The target is a DUF924 domain-containing protein from Pseudomonadota: MTSAIDIPEWNAVLDFWFPERCRPDFDVRSHQEYWVWRMRGGADEEIVARFTETAEAAARDELGHWADDPHGRLALIIALDQFPRSIWRDRPT

The starting binder is a nanobody: QVQLVESGGALVQPGGSLRLSCAASGFTSPILVMRWYRQAPGKEREWVAGMYANYPSTSYEDSVKGRFTISRDDARNTVYLQMNSLKPEDTAVYYCNVFSGNDYWGQGTQVTVSS

The predicted pose of the binder on its target:
Amino acid sequence: MTSAIDIPEWNAVLDFWFPERCRPDFDVRSHQEYWVWRMRGGADEEIVARFTETAEAAARDELGHWADDPHGRLALIIALDQFPRSIWRDRPT
Amino acid sequence: QVQLVESGGALVQPGGSLRLSCAASGFTSPILVMRWYRQAPGKEREWVAGMYANYPSTSYEDSVKGRFTISRDDARNTVYLQMNSLKPEDTAVYYCNVFSGNDYWGQGTQVTVSS
């Protein structure tokens, strides 16, 4: 994929969470398999590796400007609600 | 109706301590992050401390690290800021912030550190 200079910061989060954004042939069966795999922790290593800093920056409000766009707001919610589940899977408070 | 109510601001001498409280109520969406900000006269509002509502991660701005502690009462959605070793440069209005899909702000509580 050739990237543009002005690709929004939150696209990495949304493309990961909604793989159909980059793959229009991503069908209903593939969606179900992906969601089940992710719910069972299949993506935990990737989330920890790719998105720990994003989740922590979001918690520090360094990414507050994401909320100015509806897609950025969705990505911010994912970073604060979903990524910590993988990052802290064995240590919820 | 979402409501954030700060309390605990006071006048205190340098080296003193204060505990701020923020009671959060009326949320219909999950609270994800709780934070404290402050705004000194003539300055922009700045982030001070934050924590996830449901995970054991806290963070602090460098100038308060080791002196301030953010914590919460898990049962009541109340967040605290324990401020120790207070300095005149900590003088500010302190604001509670909660993120639950949108940002919500309290009205602030004044902390003044002066001899």
């Amino acid at each position: 994929m050739t990237s543009a200079i002005d690709i929004p910061e939150w696209n990495a989060v949304l493309d990961f969470w909604f793989p159909e954004r980059c793959r229009p042939d991503f069908d209903v069966r593939s969606h179900q398999e992906y969601w089940v795999w992710r719910m069972r922790g299949g993506a935990d290593e990737e989330i920890v590796a790719r998105f720990t800093e994003t989740a922590e920056a979001a918690a520090r409000d360094e990414l507050g400007h994401w909320a100015d766009d509806p897609h950025g707001r969705l990505a911010l919610i994912i970073a604060l609600d979903q990524f910590p589940r993988s990052i802290w899977r064995d240590r919820p408070t | 109706q979402v409501q954030l109510v700060e309390s605990g601001g006071a006048l205190v001498q340098p080296g003193g301590s204060l505990r701020l409280s923020c009671a959060a109520s009326g949320f219909t969406s999950p609270i994800l992050v709780m934070r404290w900000y402050r705004q000194a006269p003539g300055k922009e509002r700045e982030w001070v401390a934050g924590m996830y509502a449901n995970y054991p991660s806290t963070s602090y701005e460098d100038s308060v690290k080791g002196r301030f502690t953010i914590s919460r009462d898990d049962a009541r959605n109340t967040v605290y800021l324990q401020m120790n070793s207070l300095k005149p440069e900590d003088t500010a209005v302190y604001y509670c912030n909660v993120f639950s899909g949108n940002d919500y702000w309290g009205q602030g509580t004044q902390v003044t550190v002066s001899s």

The site is largely helical. On the target, a nonpolar patch (Ala59, Leu76, Ile77, Leu80, Pro84, Trp88) is accompanied by charged residues, including Asp61 and Arg73, and a loop ending at Thr93. The nanobody meets it with all three binding loops, CDR1 to CDR3, and part of its framework. Numbering is sequential along each chain.

Nothing here is measured in a lab: structures and outcomes alike are computed. Each trial alters the reference, the best design so far, initially the starting binder.

Is it true that Y55L+P56E+G101E leaves predicted binding unaffected?

Result: No, it drops. In the reference, CDR2's Tyr55 and Pro56 both touch target Trp88, while the backbone of CDR3's Gly101 hydrogen-bonds to target Arg73. The variant cannot be placed reliably, so its contacts offer no explanation.

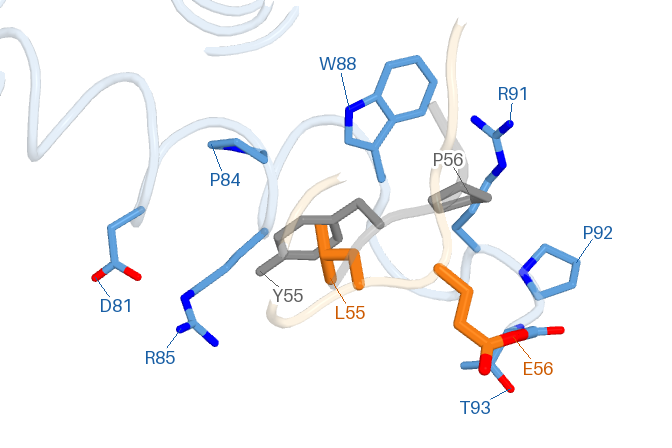
Y55L and P56E near target Pro84, Trp88 and Arg91, with old side chains gray, new ones orange and target residues blue. These views use one predicted model apiece and draw its polar contacts as dashes; the discussion ignores those that don't recur across predictions.

How should A53L+S57I rank against the reference in predicted binding?

Result: Far below it. Binder Ala53 has no lasting contact, and Ser57 lies against target Trp88. Two bulkier side chains may distort CDR2, though the resulting pose is uncertain.

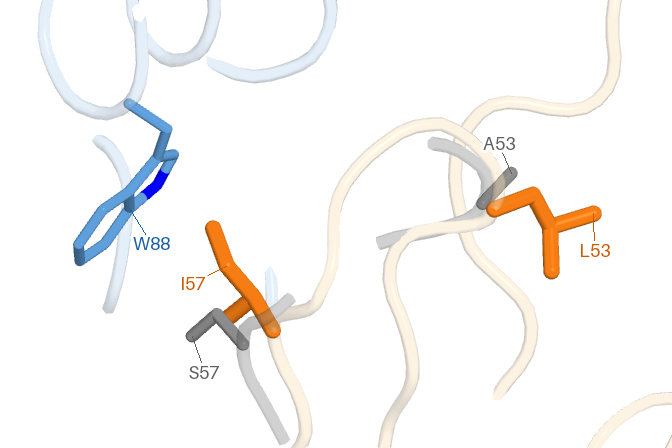
S57I and A53L with target Trp88.

In the model, does V33F+Y52A+Y55S tighten or loosen the complex?

Result: It loosens it greatly, leaving no dependable pose. Binder Val33 fits against target Ala59 and Leu80, where phenylalanine may be too large. Shrinking both tyrosines also removes rings that cover target Pro84.

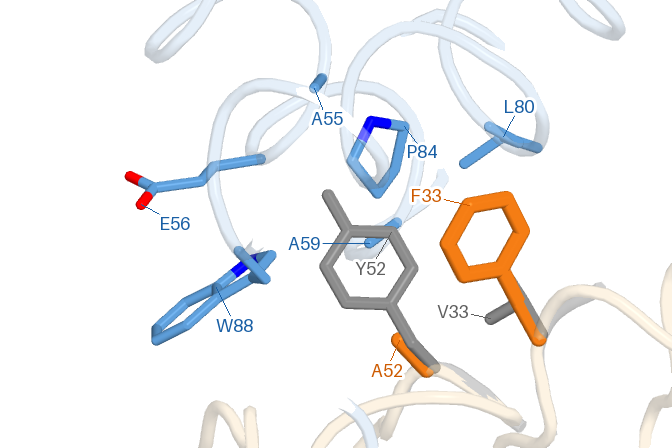
V33F and Y52A, overlaid on the reference pose, near target Ala59, Leu80 and Pro84.

If you tried L32R+N54R, what would you anticipate?

Result: A large predicted decline. Binder Leu32 rests on target Leu80 and Asp81, and binder Asn54 makes backbone hydrogen bonds to target Thr93. Long, charged arginines may fit poorly at this nonpolar patch, but their placement is unresolved.

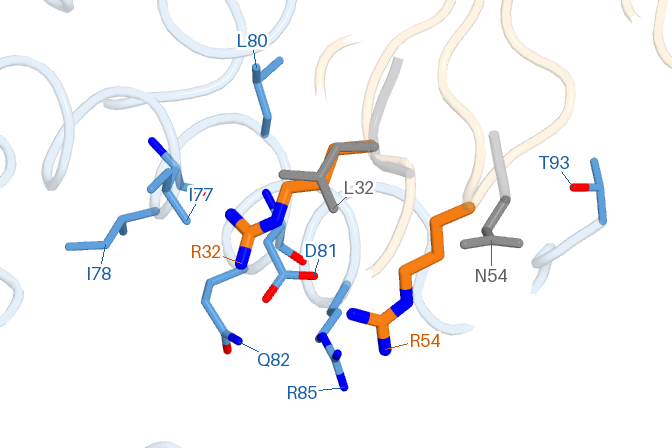
L32R and N54R, overlaid on the reference pose, near target Leu80, Asp81 and Thr93.

Is L32F+V33K+S57T predicted to be affinity-enhancing, affinity-reducing or neutral?

Result: Affinity-reducing in the model. Lysine would bring a charge where binder Val33 meets target Ala59 and Leu80, plausibly a costly burial. With two accompanying changes and no trustworthy pose, that remains an inference.

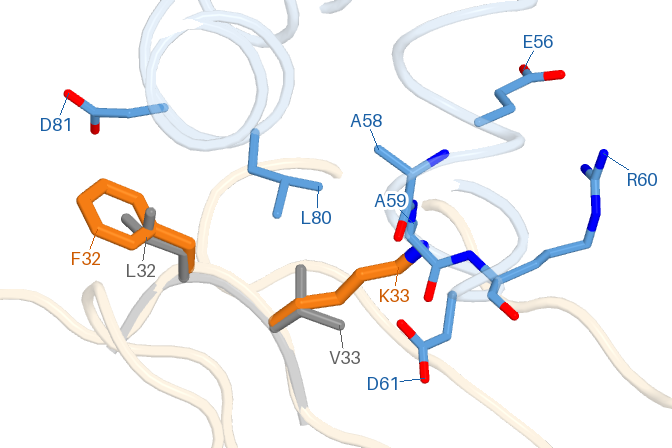
V33K and L32F, overlaid on the reference pose, near target Ala59, Leu80 and Asp81.

Would R35K+P56V leave predicted binding unaffected?

Result: No, it drops sharply. Binder Arg35 forms a salt bridge with target Asp61 and hydrogen-bonds to the target backbone at Ala58 and Ala59. Lysine keeps the charge but lacks arginine's forked, multiply bonding tip, and losing proline may relax CDR2. The new contacts cannot be determined.

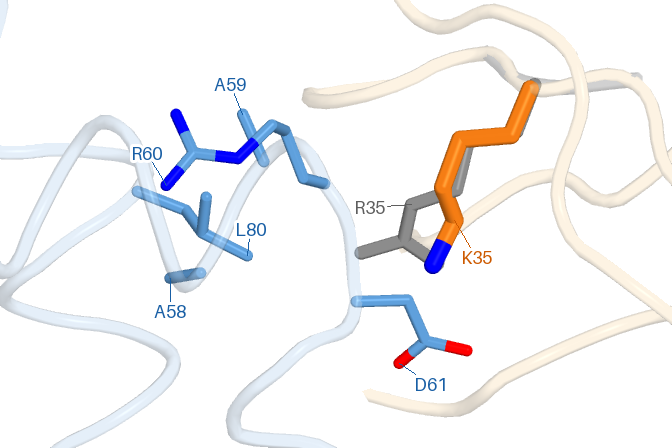
R35K, overlaid on the reference pose, near target Ala58, Ala59 and Asp61.

Where does L32I+F99L+N102T rank in predicted binding?

Result: Far below the reference. Binder Phe99 covers target Leu76, Ile77 and Leu80, and binder Asn102 hydrogen-bonds to target Arg73. These conservative changes yield no settled pose, suggesting that shape and reach matter alongside polarity.

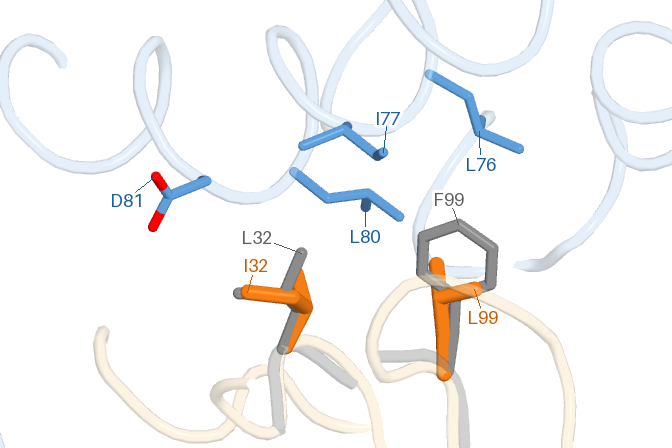
L32I and F99L, overlaid on the reference pose, near target Leu76, Ile77 and Leu80.

Does Y55F+S59E tighten or loosen the modelled complex?

Result: It loosens it greatly. Phenylalanine keeps the ring that meets target Pro84, Arg85 and Trp88, and glutamate looks suited to target Arg60, which binder Ser59 touches. Those contacts do not explain the loss, and the new arrangement is unclear.

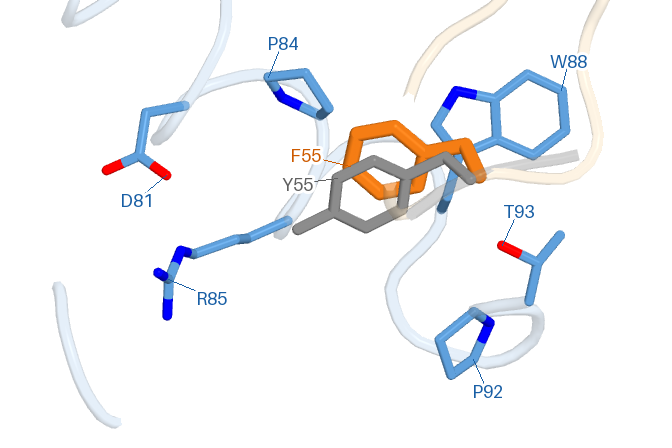
Y55F, overlaid on the reference pose, near target Pro84, Arg85 and Trp88.

What would you expect from L32R+R35L+N54H?

Result: A steep decline in predicted binding. CDR1 gains a charge beside target Leu80 and loses the one paired with target Asp61. Both are plausible mismatches, although no reliable structure separates them from the histidine's effect.

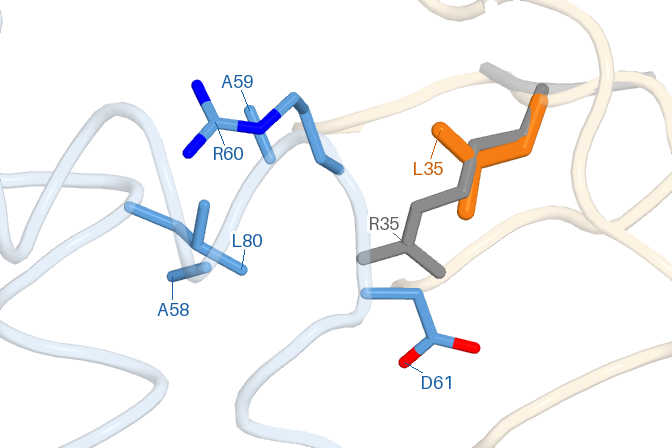
R35L, overlaid on the reference pose, near target Ala59, Asp61 and Leu80.

How would you classify the predicted effect of R35V+S59D+G101Q on affinity?

Result: Strongly affinity-reducing in the model, with the binder's position unresolved. Valine cannot reproduce binder Arg35's salt bridge or side-chain hydrogen bonds. The changes beside target Arg60 and Arg73 may also contribute.

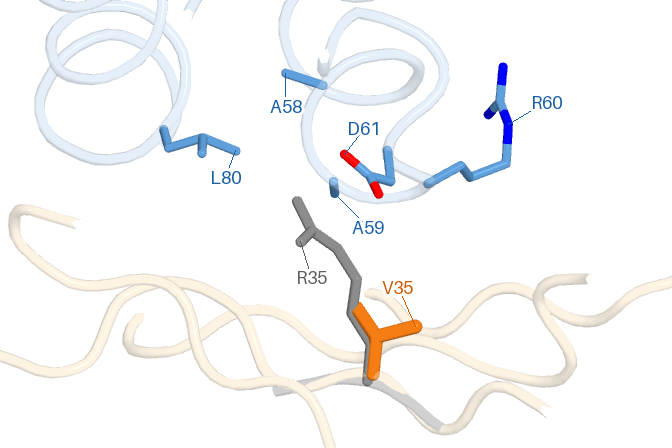
R35V, overlaid on the reference pose, near target Ala58, Ala59 and Asp61.

Is it true that Y52M+P56E+S57Y leaves predicted binding unaffected?

Result: No, it rises, and this variant becomes the reference. Binder position 52 gives up a hydrogen bond to target Ala55, and its flexible methionine settles against target Leu80, Pro84 and Trp88. Binder Glu56, which has the amide hydrogen proline lacks, makes a backbone bond with target Arg91. Binder Tyr57 keeps serine's contact with target Trp88 and also reaches target Glu56 and Ala59. Broader nonpolar coverage may help, but the three changes share the credit.

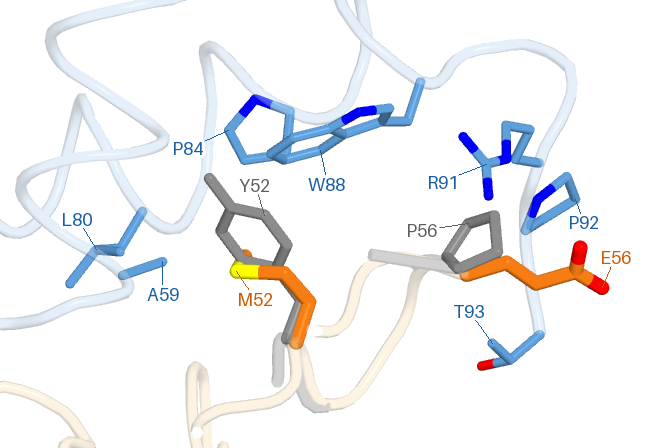
Y52M and P56E near target Leu80, Pro84, Trp88 and Arg91.

How should M52R+E56P+Y57S rank in predicted binding?

Result: Far below the reference. Two changes restore starting residues, presumably undoing their added contacts, while arginine puts charge where binder Met52 meets target Leu80, Pro84 and Trp88. No credible pose emerges to check this.

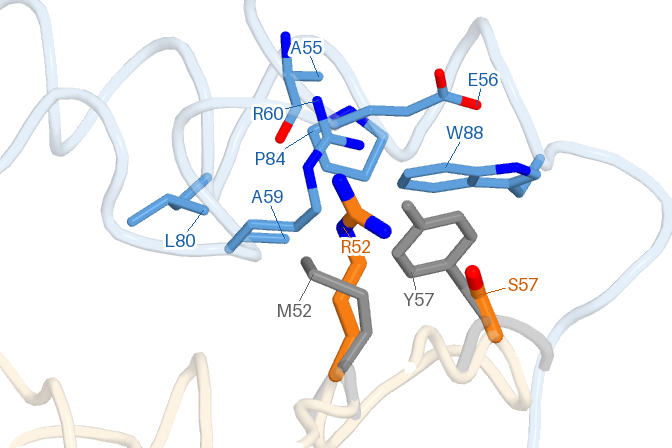
M52R and Y57S, overlaid on the reference pose, near target Leu80, Pro84 and Trp88.

In the model, does R35K+Y57K tighten or loosen the complex?

Result: It loosens it greatly. Lysine again may fail to sustain binder Arg35's network around target Asp61, and the binder loses a ring lying against target Trp88. The new geometry is too uncertain to say more.

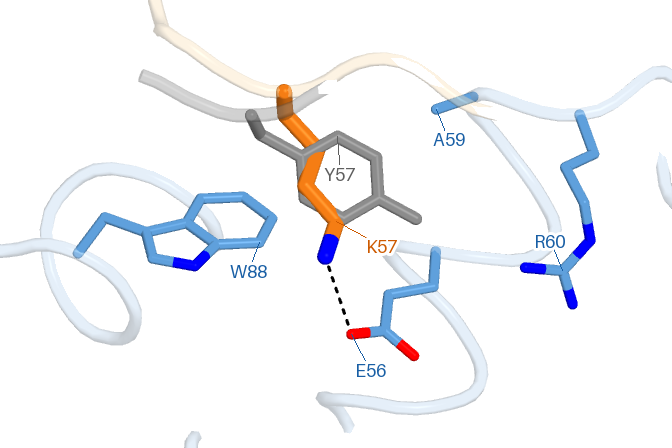
Y57K near target Glu56, Ala59, Arg60 and Trp88.

If you tried M52L+N54D+F99D, what would you anticipate?

Result: A large predicted decline, with no well-defined pose. Aspartate seems a poor substitute for binder Phe99 against target Leu76, Ile77 and Leu80, since charge is costly to strip of water. The two CDR2 changes may add to the loss.

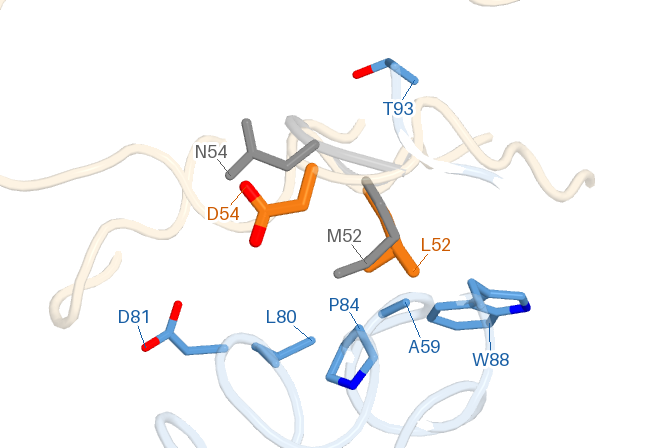
M52L and N54D, overlaid on the reference pose, near target Asp81, Pro84 and Thr93.

Is Y55V+E56D+G101V predicted to be affinity-enhancing, affinity-reducing or neutral?

Result: Affinity-enhancing in the model, so all three changes carry forward. Binder Val55 retains tyrosine's contacts with target Pro84, Arg85 and Trp88, and binder Val101 keeps the backbone bond to target Arg73. The backbone partner of binder position 56 shifts from target Arg91 to Arg89. Nearby, binder Met52 trades target Leu80 for Ala55 and Ala59, and some bonds to target Thr93 disappear. CDR2 seems to reseat itself, with no single contact explaining the gain.

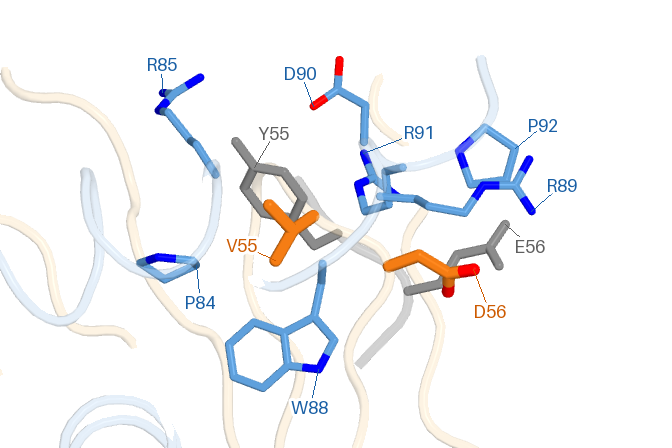
Y55V and E56D near target Pro84, Arg85, Trp88 and Arg89.

Would M51S+D56F leave predicted binding unaffected?

Result: No, it drops. Binder Phe56 only grazes target Arg91 and Pro92, and the backbone bond to target Arg89 is gone. Binder position 51 loses its faint contact with target Arg91, and Met52 leaves target Ala55. A less well seated CDR2 is the likely reason.

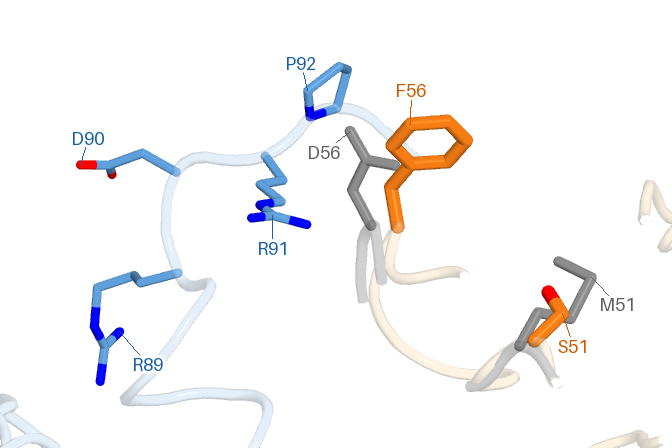
D56F and M51S near target Arg89, Arg91 and Pro92.

Where does L32V+A53S rank in predicted binding?

Result: Far below the reference. The shorter binder Val32 still meets target Leu80 and Asp81 but misses Ile77, which leucine reaches in the reference. The backbone bond from binder position 53 moves from target Arg91 to Thr93, and binder Met52 loses target Ala55. These modest shifts only partly explain so large a fall.

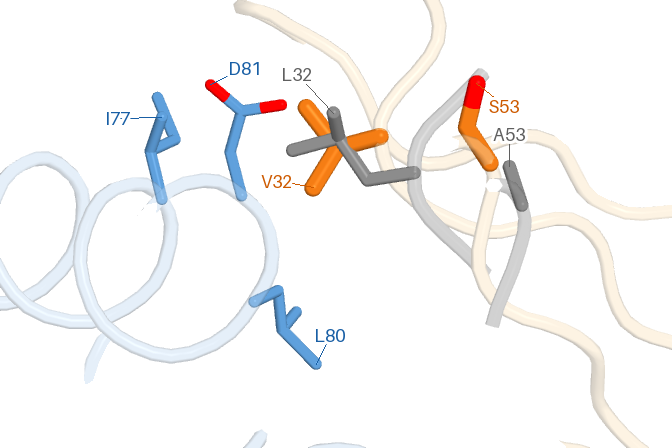
L32V and A53S with target Ile77, Leu80 and Asp81.

Does M52F+D103S tighten or loosen the modelled complex?

Result: It tightens it, and both changes are kept. Binder Phe52 holds methionine's contacts with target Ala55, Ala59, Pro84 and Trp88 and adds Leu80. Binder Ser103 makes no persistent contact but removes a negative charge near target Asp61. Meanwhile, binder Asn54 gains a hydrogen bond to the backbone of target Asp81, and Tyr57 withdraws from target Glu56 and Ala59. Fuller packing, less repulsion or both may be responsible.

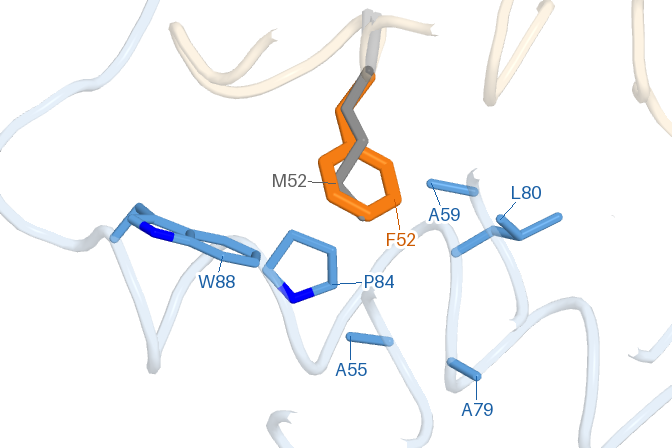
M52F among target Ala55, Ala59, Leu80, Pro84 and Trp88.

The best design overall carries Y52F+Y55V+P56D+S57Y+G101V+D103S and is predicted to bind far better than the start, with a confidently modelled interface: QVQLVESGGALVQPGGSLRLSCAASGFTSPILVMRWYRQAPGKEREWVAGMFANVDYTSYEDSVKGRFTISRDDARNTVYLQMNSLKPEDTAVYYCNVFSVNSYWGQGTQVTVSS

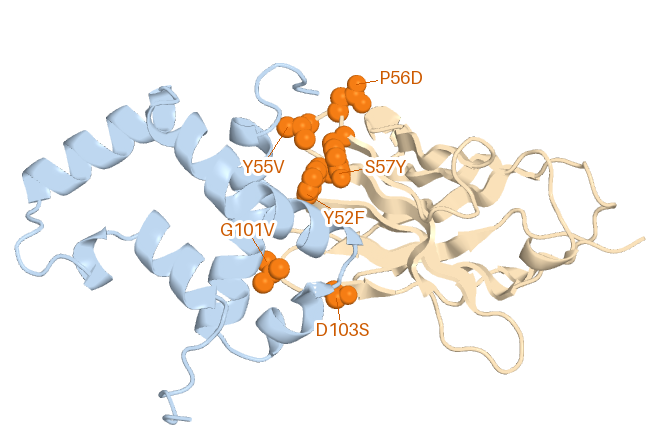
The final complex, target pale blue and binder pale orange, with side chains that differ from the start as orange spheres.

What, then, does this target want? The predictions favor nonpolar coverage of target Leu80, Pro84 and Trp88, supplied by binder Leu32, Val33, Phe52, Val55, Tyr57 and Phe99. Around target Asp61, they favor binder Arg35 and framework Tyr37 as bonding partners, and perhaps a neutral residue at binder position 103. Binder Ala53 and an acidic residue at 56 hold the target's terminal loop through backbone bonds, binder Asn54 bonds to target Asp81, and binder Val101 and Asn102 engage target Arg73.

The predictions disfavor replacing binder Arg35, even with lysine, reshaping Leu32, or putting charge at binder positions 32, 33, 52 or 99. Because every trial combines changes, these preferences are inferences: P56E appears in both a losing and a winning variant, so judge each change together with its neighbours.